Mutating a nanobody against a matrixin family metalloprotease

The target is a matrixin family metalloprotease from Bacteroidota: MPPEYLTFLQQSVHRFYGYPCVVKPAVPLTPNLLAASQTRYEASKILLKYNSPQNLLLITTQDIAHRKSAAVPEYGIFGLGYRPGTTCVVSTFRLQRHVSRAKMLERLEKVALHEIGHNLGLPHCTHDKHCMMQAAQGTIKQVDLEKVWFCEGCRAKLE

The starting nanobody, numbered sequentially along its chain: QVQLVESGGGSVQAGGSLRLSCAASGYRLPIIAMGWFRQAPGKEREGVAALRRYDGSTYYADSVKGRFTVSLDNAKNTVYLQMNSLKPEDTALYYCAALSAGYDDISDEGGYRYWGQGTQVTVSA

The two are predicted to dock like this:
């Protein structure tokens, strides 16, 4: 994990949420965390293994997936977080394709702040397409449409 | 819930100084910025000064630059406004306000969700 990604997120979370952040040593992604395809990691397994009573944002460059249902047992995602909870995970793997470092970091910030929003109890936004709490449904186009911002309705729920 | 309590207002002659303070309590998420706004009789409320906790960055209205200084005591979660070289046109009701998570522009009045009751500052010629 490039150190500048960690520093960037540390600053983003502090600026946006007011939380000072400490970077912790890396933790392993072991084979038992792989999704059924064995080609990418199951995000829910990562959360279960590393769930923390302290607020924890996990960052990986490896691809991650989510089990949606028996009919959709594995699909790629940008991040996942407990709602409510203290732990979330985000991946740069699907954010970095064919874009500048600056654009990838912009996407990473939005996805991370979104998952922390879930940890704080926020559901997906249904009112403003530019709100970071919109459901991306695995689409980068929605992430790129968003601003680093919560709409008034979502901000009110953080009280 | 969130309470902002201003103090330090009063009457002073032109050229004098006052120091306003505002203590915040009752918040669940960190306060990310605090600011001072003022309203003179017959005028709209305007931003005076603000300070962001993260990096200490500040905003000042042009009319107060060089005369007013905003500062923050992190341990007491208290913002101060040091007002020097006061002029009669500084006479106003001064409000403390707090910016919470989800909004970034510390100069934008619209982002401030919590407001104090105001403290009167009167500057006589």
């Amino acid at each position: 994990m490039p150190p500048e990604y960690l520093t960037f997120l540390q600053q983003s979370v502090h600026r946006f949420y007011g939380y000072p952040c400490v970077v912790k040593p890396a933790v392993p992604l072991t084979p038992n965390l792989l999704a059924a395809s064995q080609t990418r990691y199951e995000a829910s397994k990562i959360l279960l293994k590393y769930n923390s009573p302290q607020n924890l944002l996990l960052i990986t460059t490896q691809d991650i997936a989510h089990r949606k249902s028996a009919a959709v047992p594995e699909y790629g995602i940008f991040g996942l977080g407990y709602r409510p909870g203290t732990t979330c995970v985000v991946s740069t793997f699907r954010l970095q394709r064919h874009v500048s470092r600056a654009k990838m970091l912009e996407r990473l910030e939005k996805v991370a702040l979104h998952e922390i929003g879930h940890n704080l109890g926020l559901p997906h936004c249904t009112h403003d397409k530019h709100c970071m709490m919109q459901a991306a449904q695995g689409t980068i186009k929605q992430v790129d449409l968003e601003k680093v911002w919560f709409c008034e309705g979502c901000r009110a729920k953080l009280e | 819930q969130v309470q902002l309590v201003e103090s330090g207002g009063g009457s002073v002659q032109a050229g004098g100084s006052l120091r306003l303070s505002c203590a915040a309590s009752g918040y669940r998420l960190p306060i990310i910025a605090m600011g001072w706004f003022r309203q003179a009789p017959g005028k709209e409320r305007e931003g005076v000064a603000a300070l962001r906790r993260y990096d200490g960055s500040t905003y000042y209205a042009d009319s107060v630059k060089g005369r007013f200084t905003v500062s923050l005591d992190n341990a007491k979660n208290t913002v101060y406004l040091q007002m020097n070289s006061l002029k009669p046109e500084d006479t106003a009701l001064y409000y403390c306000a707090a910016l919470s998570a989800g909004y970034d522009d510390i100069s934008d009045e619209g982002g401030y969700r919590y407001w104090g009751q105001g403290t009167q500052v009167t500057v006589s010629a």

All structures and binding effects here are computed estimates that only experiments could confirm.

Is p.Gly110Lys likely to make the binder stickier toward the target?

Prediction: Yes, likely stickier. Gly110, in the binder's CDR3 loop, has no stable contact, and lysine only grazes target Arg155. Binder Ile32 gains packing on target Tyr17, while binder Gly111 loses its backbone hydrogen bond to Arg155. These shifts do not clearly explain the gain. This candidate becomes the working design.

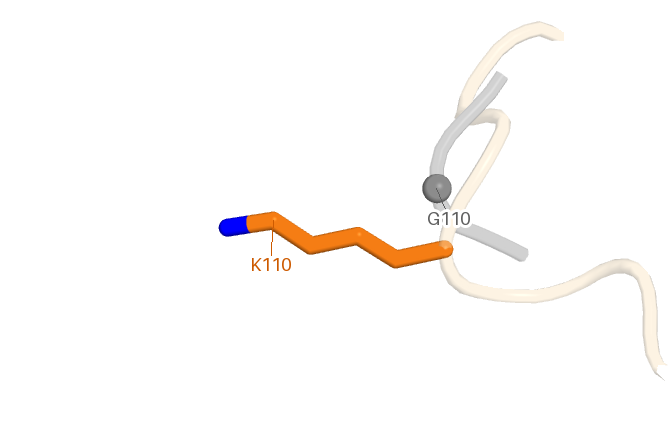
Close-up of p.Gly110Lys, with the old residue gray and the new one orange; target residues, blue in these views, are too distant to appear here. Each close-up shows one of several predicted models, with close polar atoms joined by dashes; a bond that most other predictions lack is treated as absent in the text.

Does p.Arg28Met + p.Tyr54Ser + p.Asp104Gln improve complementarity at the interface?

Prediction: No, binding worsens. In CDR1, Met28 gives up arginine's hydrogen bonds to the backbone of target Leu120 and Leu158. In CDR2, Tyr54 covers target Gln11, His14 and Arg15, but the small serine reaches only His14. In CDR3, Gln104 trades a salt bridge with Arg15 for packing on target Phe16 and Val148. Any of these could be responsible, and none is kept.

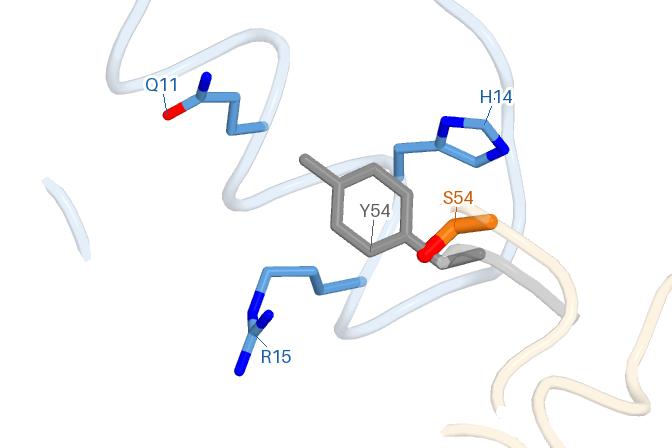
Close-up of p.Tyr54Ser with target Gln11, His14 and Arg15.

True or false: p.Pro30Leu would boost the binder's affinity.

Prediction: False; affinity goes down. Pro30 in CDR1 rests against target Gly18 and Tyr19, and with leucine the binder cannot be placed reliably. Proline's compact, rigid ring may both fit this target loop and hold CDR1 in shape, so it stays.

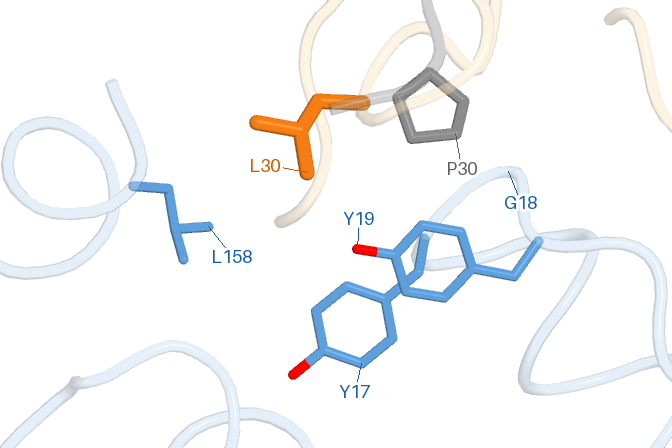
Close-up of p.Pro30Leu with target Tyr17, Gly18, Tyr19 and Leu158.

What does p.Arg52His + p.Arg113Lys + p.Tyr114Leu do to the strength of the complex?

Prediction: It weakens it greatly. In the working design, CDR2's Arg52 lies near target Arg15. In CDR3, Arg113 forms a salt bridge with target Glu152 and leans on Ala156, while Tyr114 brushes target Glu159. The candidate has no dependable binding arrangement, so we cannot single out a cause, and we drop it.

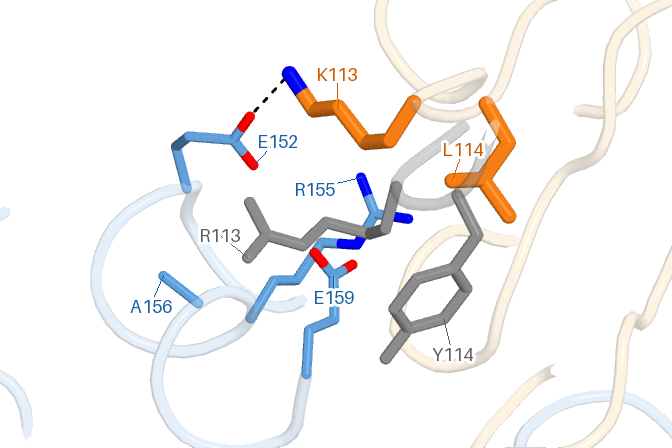
Close-up of p.Arg113Lys + p.Tyr114Leu with target Glu152, Arg155, Ala156 and Glu159.

Should we worry that p.Arg52Glu might wreck binding?

Prediction: Yes, binding worsens sharply. Binder Arg52 and target Arg15 are both positive, so reversing one charge looks attractive, yet no convincing complex emerges. Perhaps arginine's long side chain supplies packing or loop support that matters more than the repulsion. Arg52 stays.

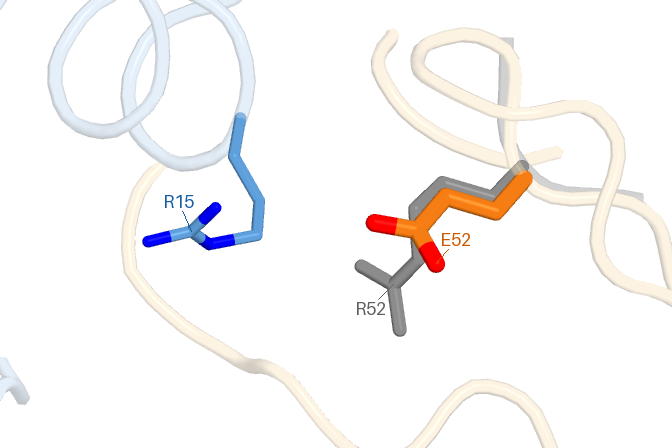
Close-up of p.Arg52Glu with target Arg15.

Is p.Pro30Tyr + p.Tyr54Glu + p.Asp55Leu affinity-enhancing, affinity-reducing or affinity-neutral?

Prediction: Strongly affinity-reducing. The candidate replaces both the proline on target Gly18 and Tyr19 and the aromatic ring on target Gln11, His14 and Arg15; CDR2's Asp55 has no lasting contact to lose. Its position on the target becomes uncertain. Disturbing both packing sites is a plausible cause, and we set it aside.

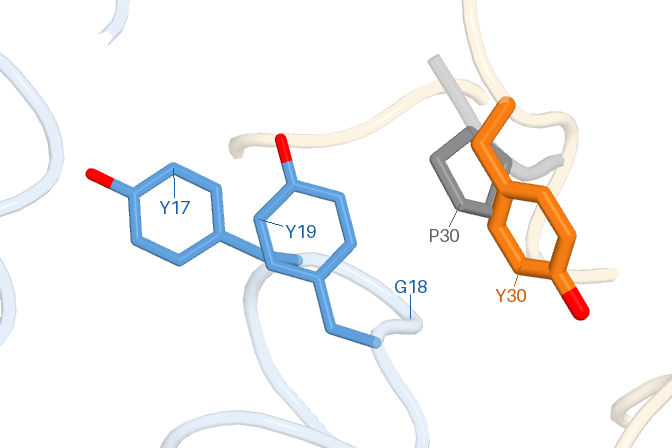
Close-up of p.Pro30Tyr with target Tyr17, Gly18 and Tyr19.

Is p.Ile32Val + p.Arg53Lys + p.Asp104Ile likely to make the binder stickier?

Prediction: Yes, likely stickier. Val32 in CDR1 still packs on target Tyr17, and CDR2 position 53 stays out of steady contact. Ile104 exchanges the salt bridge with target Arg15 for packing on Arg15 and Phe16. Binder Lys110 gains a backbone hydrogen bond to target Arg155, while binder Arg28 loses its bond to target Leu120. A hydrophobic side chain may suit the surface around Phe16, though no mutation is isolated here. All three enter the working design.

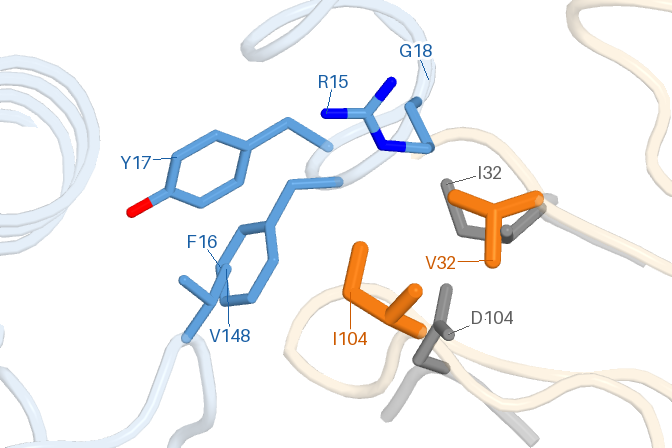
Close-up of p.Ile32Val + p.Asp104Ile with target Arg15, Phe16, Tyr17, Gly18 and Val148.

Does p.Lys110Gln improve complementarity at the interface?

Prediction: No, binding is essentially unchanged. Either residue hydrogen-bonds to target Arg155 through its own backbone, which suggests that the earlier gain does not require a positive charge. We keep Lys110.

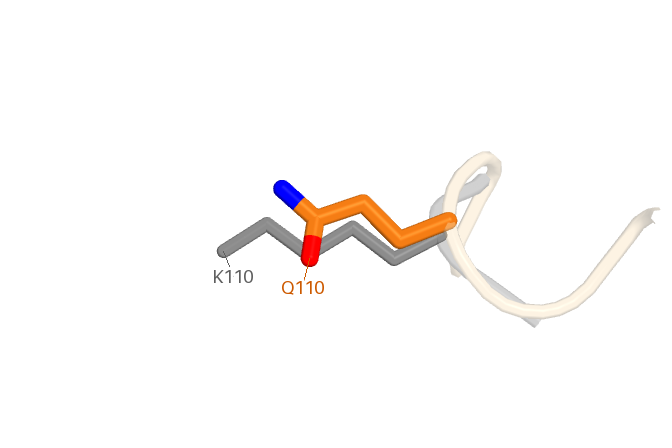
Close-up of p.Lys110Gln, with no target residue near enough to draw.

True or false: p.Leu99Met would boost the binder's affinity.

Prediction: True, affinity goes up. Neither side chain at this CDR3 position touches the target consistently, so the contacts offer no explanation. Flexible methionine might help the loop settle against the rest of the nanobody. Met99 joins the working design.

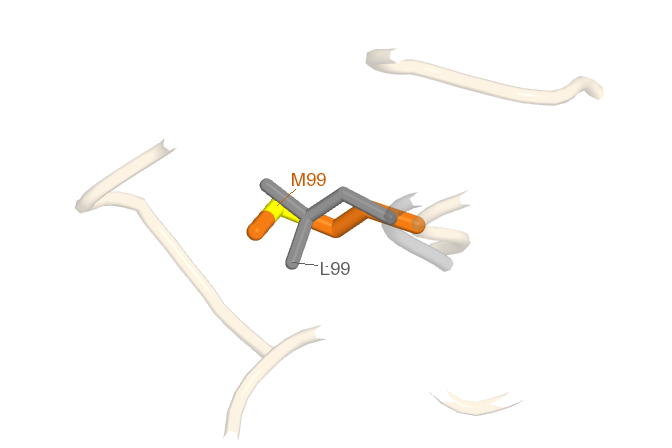
Close-up of p.Leu99Met, with no target residue within drawing range.

What does p.Tyr114Leu alone do to the strength of the complex?

Prediction: It weakens it. Tyr114 now packs against target Glu159, a contact the shorter leucine cannot maintain. Binder Arg113 also moves near the like-charged target Arg155. The ring's reach seems useful, so tyrosine stays.

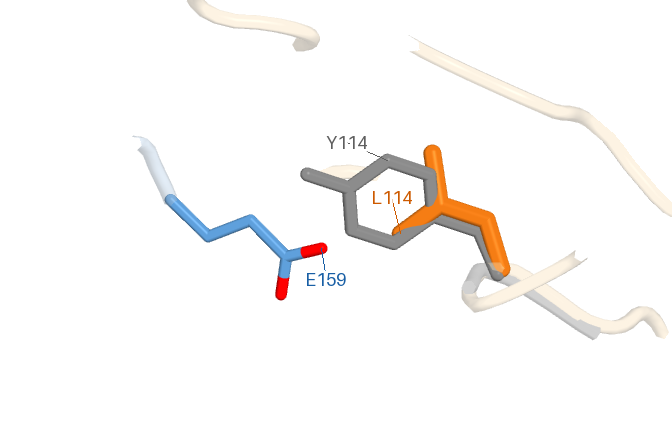
Close-up of p.Tyr114Leu with target Glu159.

Is there reason to fear that p.Gly102Arg harms binding?

Prediction: Yes, binding worsens severely. Gly102 in CDR3 forms a backbone-to-backbone hydrogen bond with target Phe150, and with arginine no credible fit is found. So close an approach probably leaves little room for a side chain. Glycine stays.

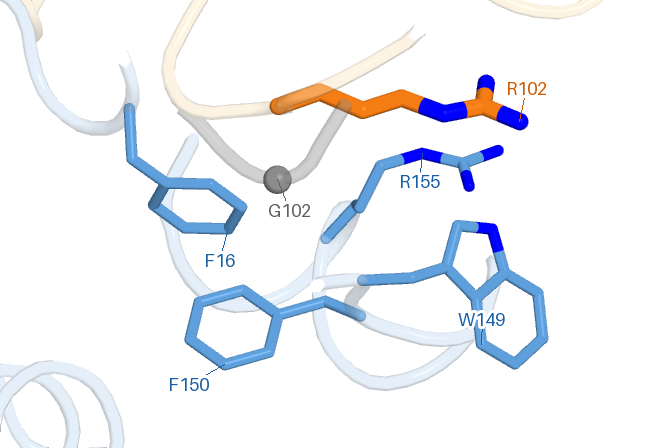
Close-up of p.Gly102Arg with target Phe16, Trp149, Phe150 and Arg155.

How would you categorise p.Tyr103Gln: enhancing, reducing or neutral for affinity?

Prediction: Roughly affinity-neutral. CDR3's Tyr103 lies against target Trp149 and Arg155, and glutamine retains only Trp149. Packing on target Phe16 passes from binder Ile104 to Ala101. An aromatic ring appears dispensable here, but with nothing gained we keep it.

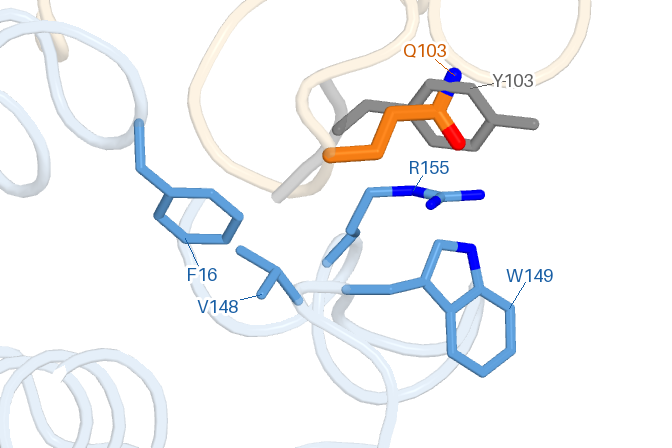
Close-up of p.Tyr103Gln with target Phe16, Val148, Trp149 and Arg155.

Is p.Tyr54Phe + p.Ala101Ser + p.Tyr103His likely to make the binder stickier?

Prediction: No, likely much less sticky. Phe54 preserves tyrosine's packing. In CDR3, Ser101 stays on target Tyr17 and adds a hydrogen bond to its backbone, while His103 keeps its packing and adds a bond to target Trp149. Binder Ile104 loses touch with target Arg15, but the contacts hardly explain so large a drop. Burying polar groups may cost more than their bonds repay. The working design stands.

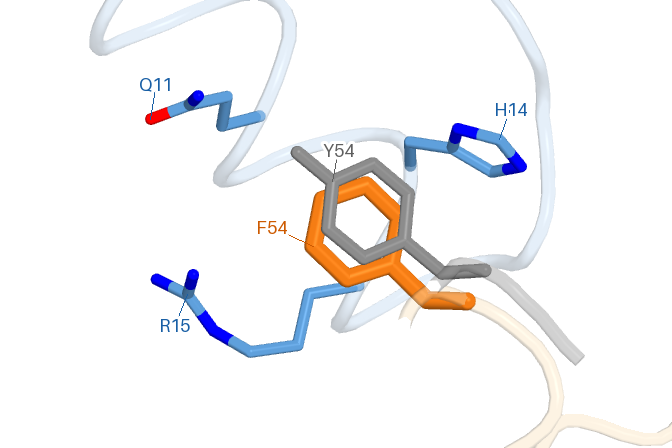
Close-up of p.Tyr54Phe with target Gln11, His14 and Arg15.

Does p.Gly102Leu improve complementarity at the interface?

Prediction: No, binding worsens greatly. As with arginine, the close backbone pairing with target Phe150 gives way to an unresolved placement. Charged and hydrophobic replacements fare alike, which points to size or glycine's backbone freedom. We again keep Gly102.

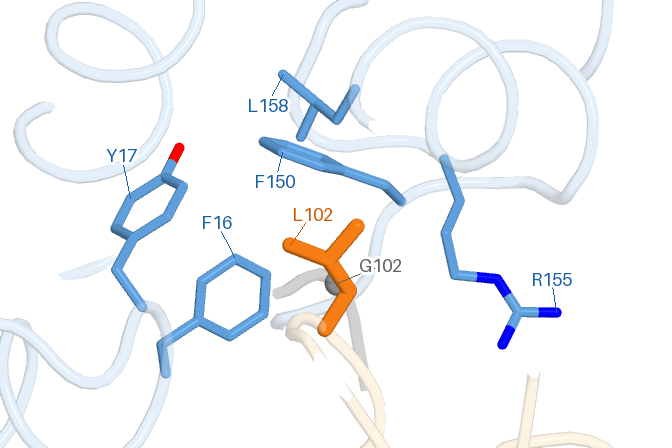
Close-up of p.Gly102Leu with target Phe16, Tyr17, Phe150, Arg155 and Leu158.

True or false: p.Leu29Val would boost the binder's affinity.

Prediction: False; affinity goes down. Leu29 in CDR1 makes a hydrophobic contact with target Leu158, which the shorter valine scarcely reaches. New CDR3 backbone hydrogen bonds to target Arg155 and Phe16 apparently do not compensate. Leucine stays.

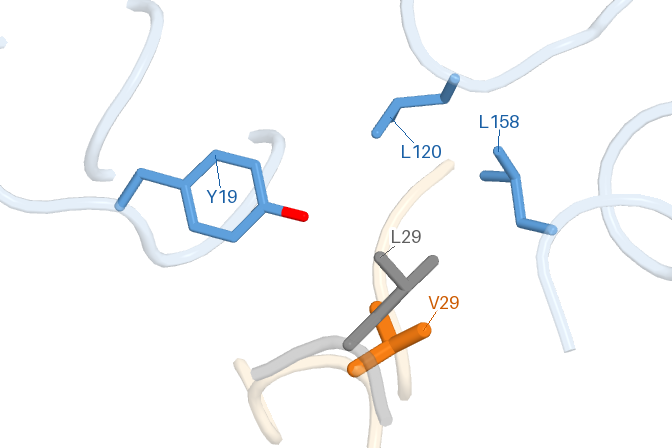
Close-up of p.Leu29Val with target Tyr19, Leu120 and Leu158.

What does p.Arg113Gln do to the strength of the complex?

Prediction: It weakens it. Arg113 now forms its salt bridge with target Glu159. Neutral glutamine hydrogen-bonds to Glu159 and target Arg155 and packs on the latter, and other CDR3 backbone groups also engage Arg155. The charge pair seems worth more than these replacements, so arginine stays.

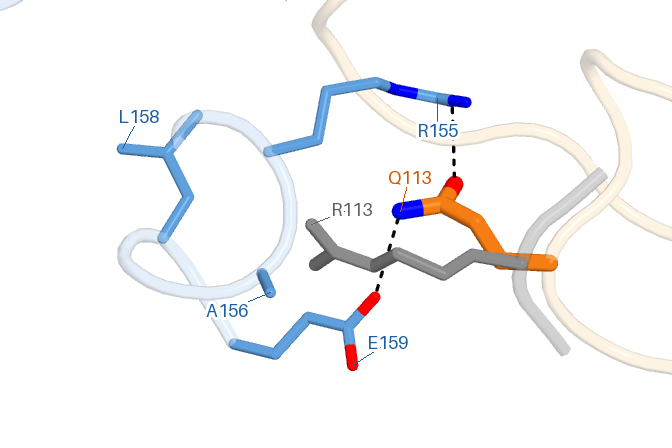
Close-up of p.Arg113Gln with target Arg155, Ala156, Leu158 and Glu159.

Should we worry that p.Leu29Phe + p.Tyr54Pro + p.Ile104Val might spoil binding?

Prediction: Yes, binding worsens substantially. Phe29 still meets target Leu158, but Pro54 loses target Gln11, and Val104 keeps target Phe16 while losing Arg15 and Val148. Thinner packing is a plausible cause, though the blame cannot be divided. None is carried forward.

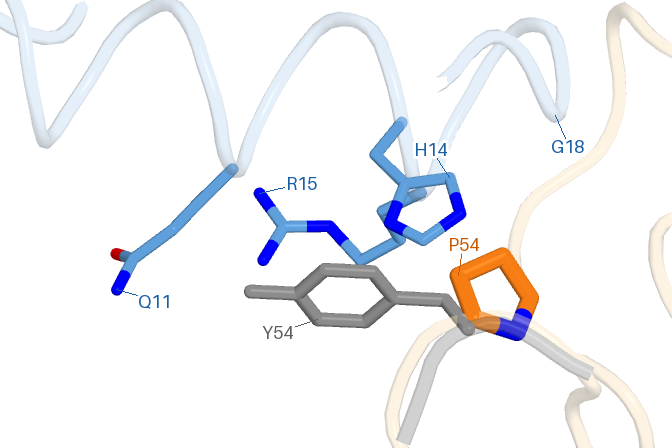
Close-up of p.Tyr54Pro with target Gln11, His14, Arg15 and Gly18.

Is p.Pro30Ala affinity-enhancing, affinity-reducing or affinity-neutral?

Prediction: Strongly affinity-reducing. Alanine keeps the contact with target Gly18 but loses Tyr19, and binder Ser100 and Ala101 gain hydrogen bonds to target Arg155. Since both smaller and larger replacements fare worse, proline's particular shape and rigidity probably matter. It stays.

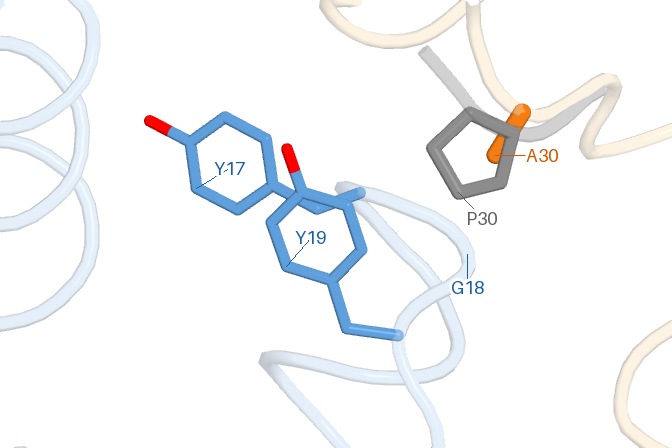
Close-up of p.Pro30Ala with target Tyr17, Gly18 and Tyr19.

The best design overall carries p.Ile32Val + p.Arg53Lys + p.Leu99Met + p.Asp104Ile + p.Gly110Lys. It is predicted to bind far better than the start, with moderate confidence in its modelled interface.

Its sequence is: QVQLVESGGGSVQAGGSLRLSCAASGYRLPIVAMGWFRQAPGKEREGVAALRKYDGSTYYADSVKGRFTVSLDNAKNTVYLQMNSLKPEDTALYYCAAMSAGYIDISDEKGYRYWGQGTQVTVSA

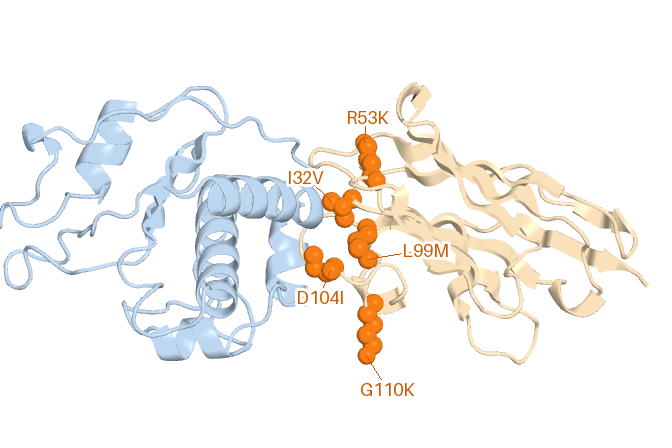
The whole final complex, with the target pale blue, the binder pale orange and side chains that differ from the start as orange spheres.

So what does this target want from a binder? The predictions favor close packing along target residues 11 to 19: a broad ring at binder position 54 over Gln11, His14 and Arg15, arginine at 52 against Arg15, proline at 30 on Gly18 and Tyr19, and small nonpolar residues at 32 and 101 on Tyr17. Isoleucine at 104 appears to suit Arg15, Phe16 and Val148, although it is never tested alone.

Toward the target's C-terminus, they favor glycine at binder position 102 beside Phe150, leucine at 29 reaching Leu158, and arginine at 113 and tyrosine at 114 on Glu159. Binder position 103 accepts tyrosine or glutamine, 110 accepts lysine or glutamine, and methionine at 99 seems to help indirectly. They argue against replacing Pro30 or Gly102, reversing the charge at 52, neutralising 113, or giving up packing for extra hydrogen bonds to target Arg155.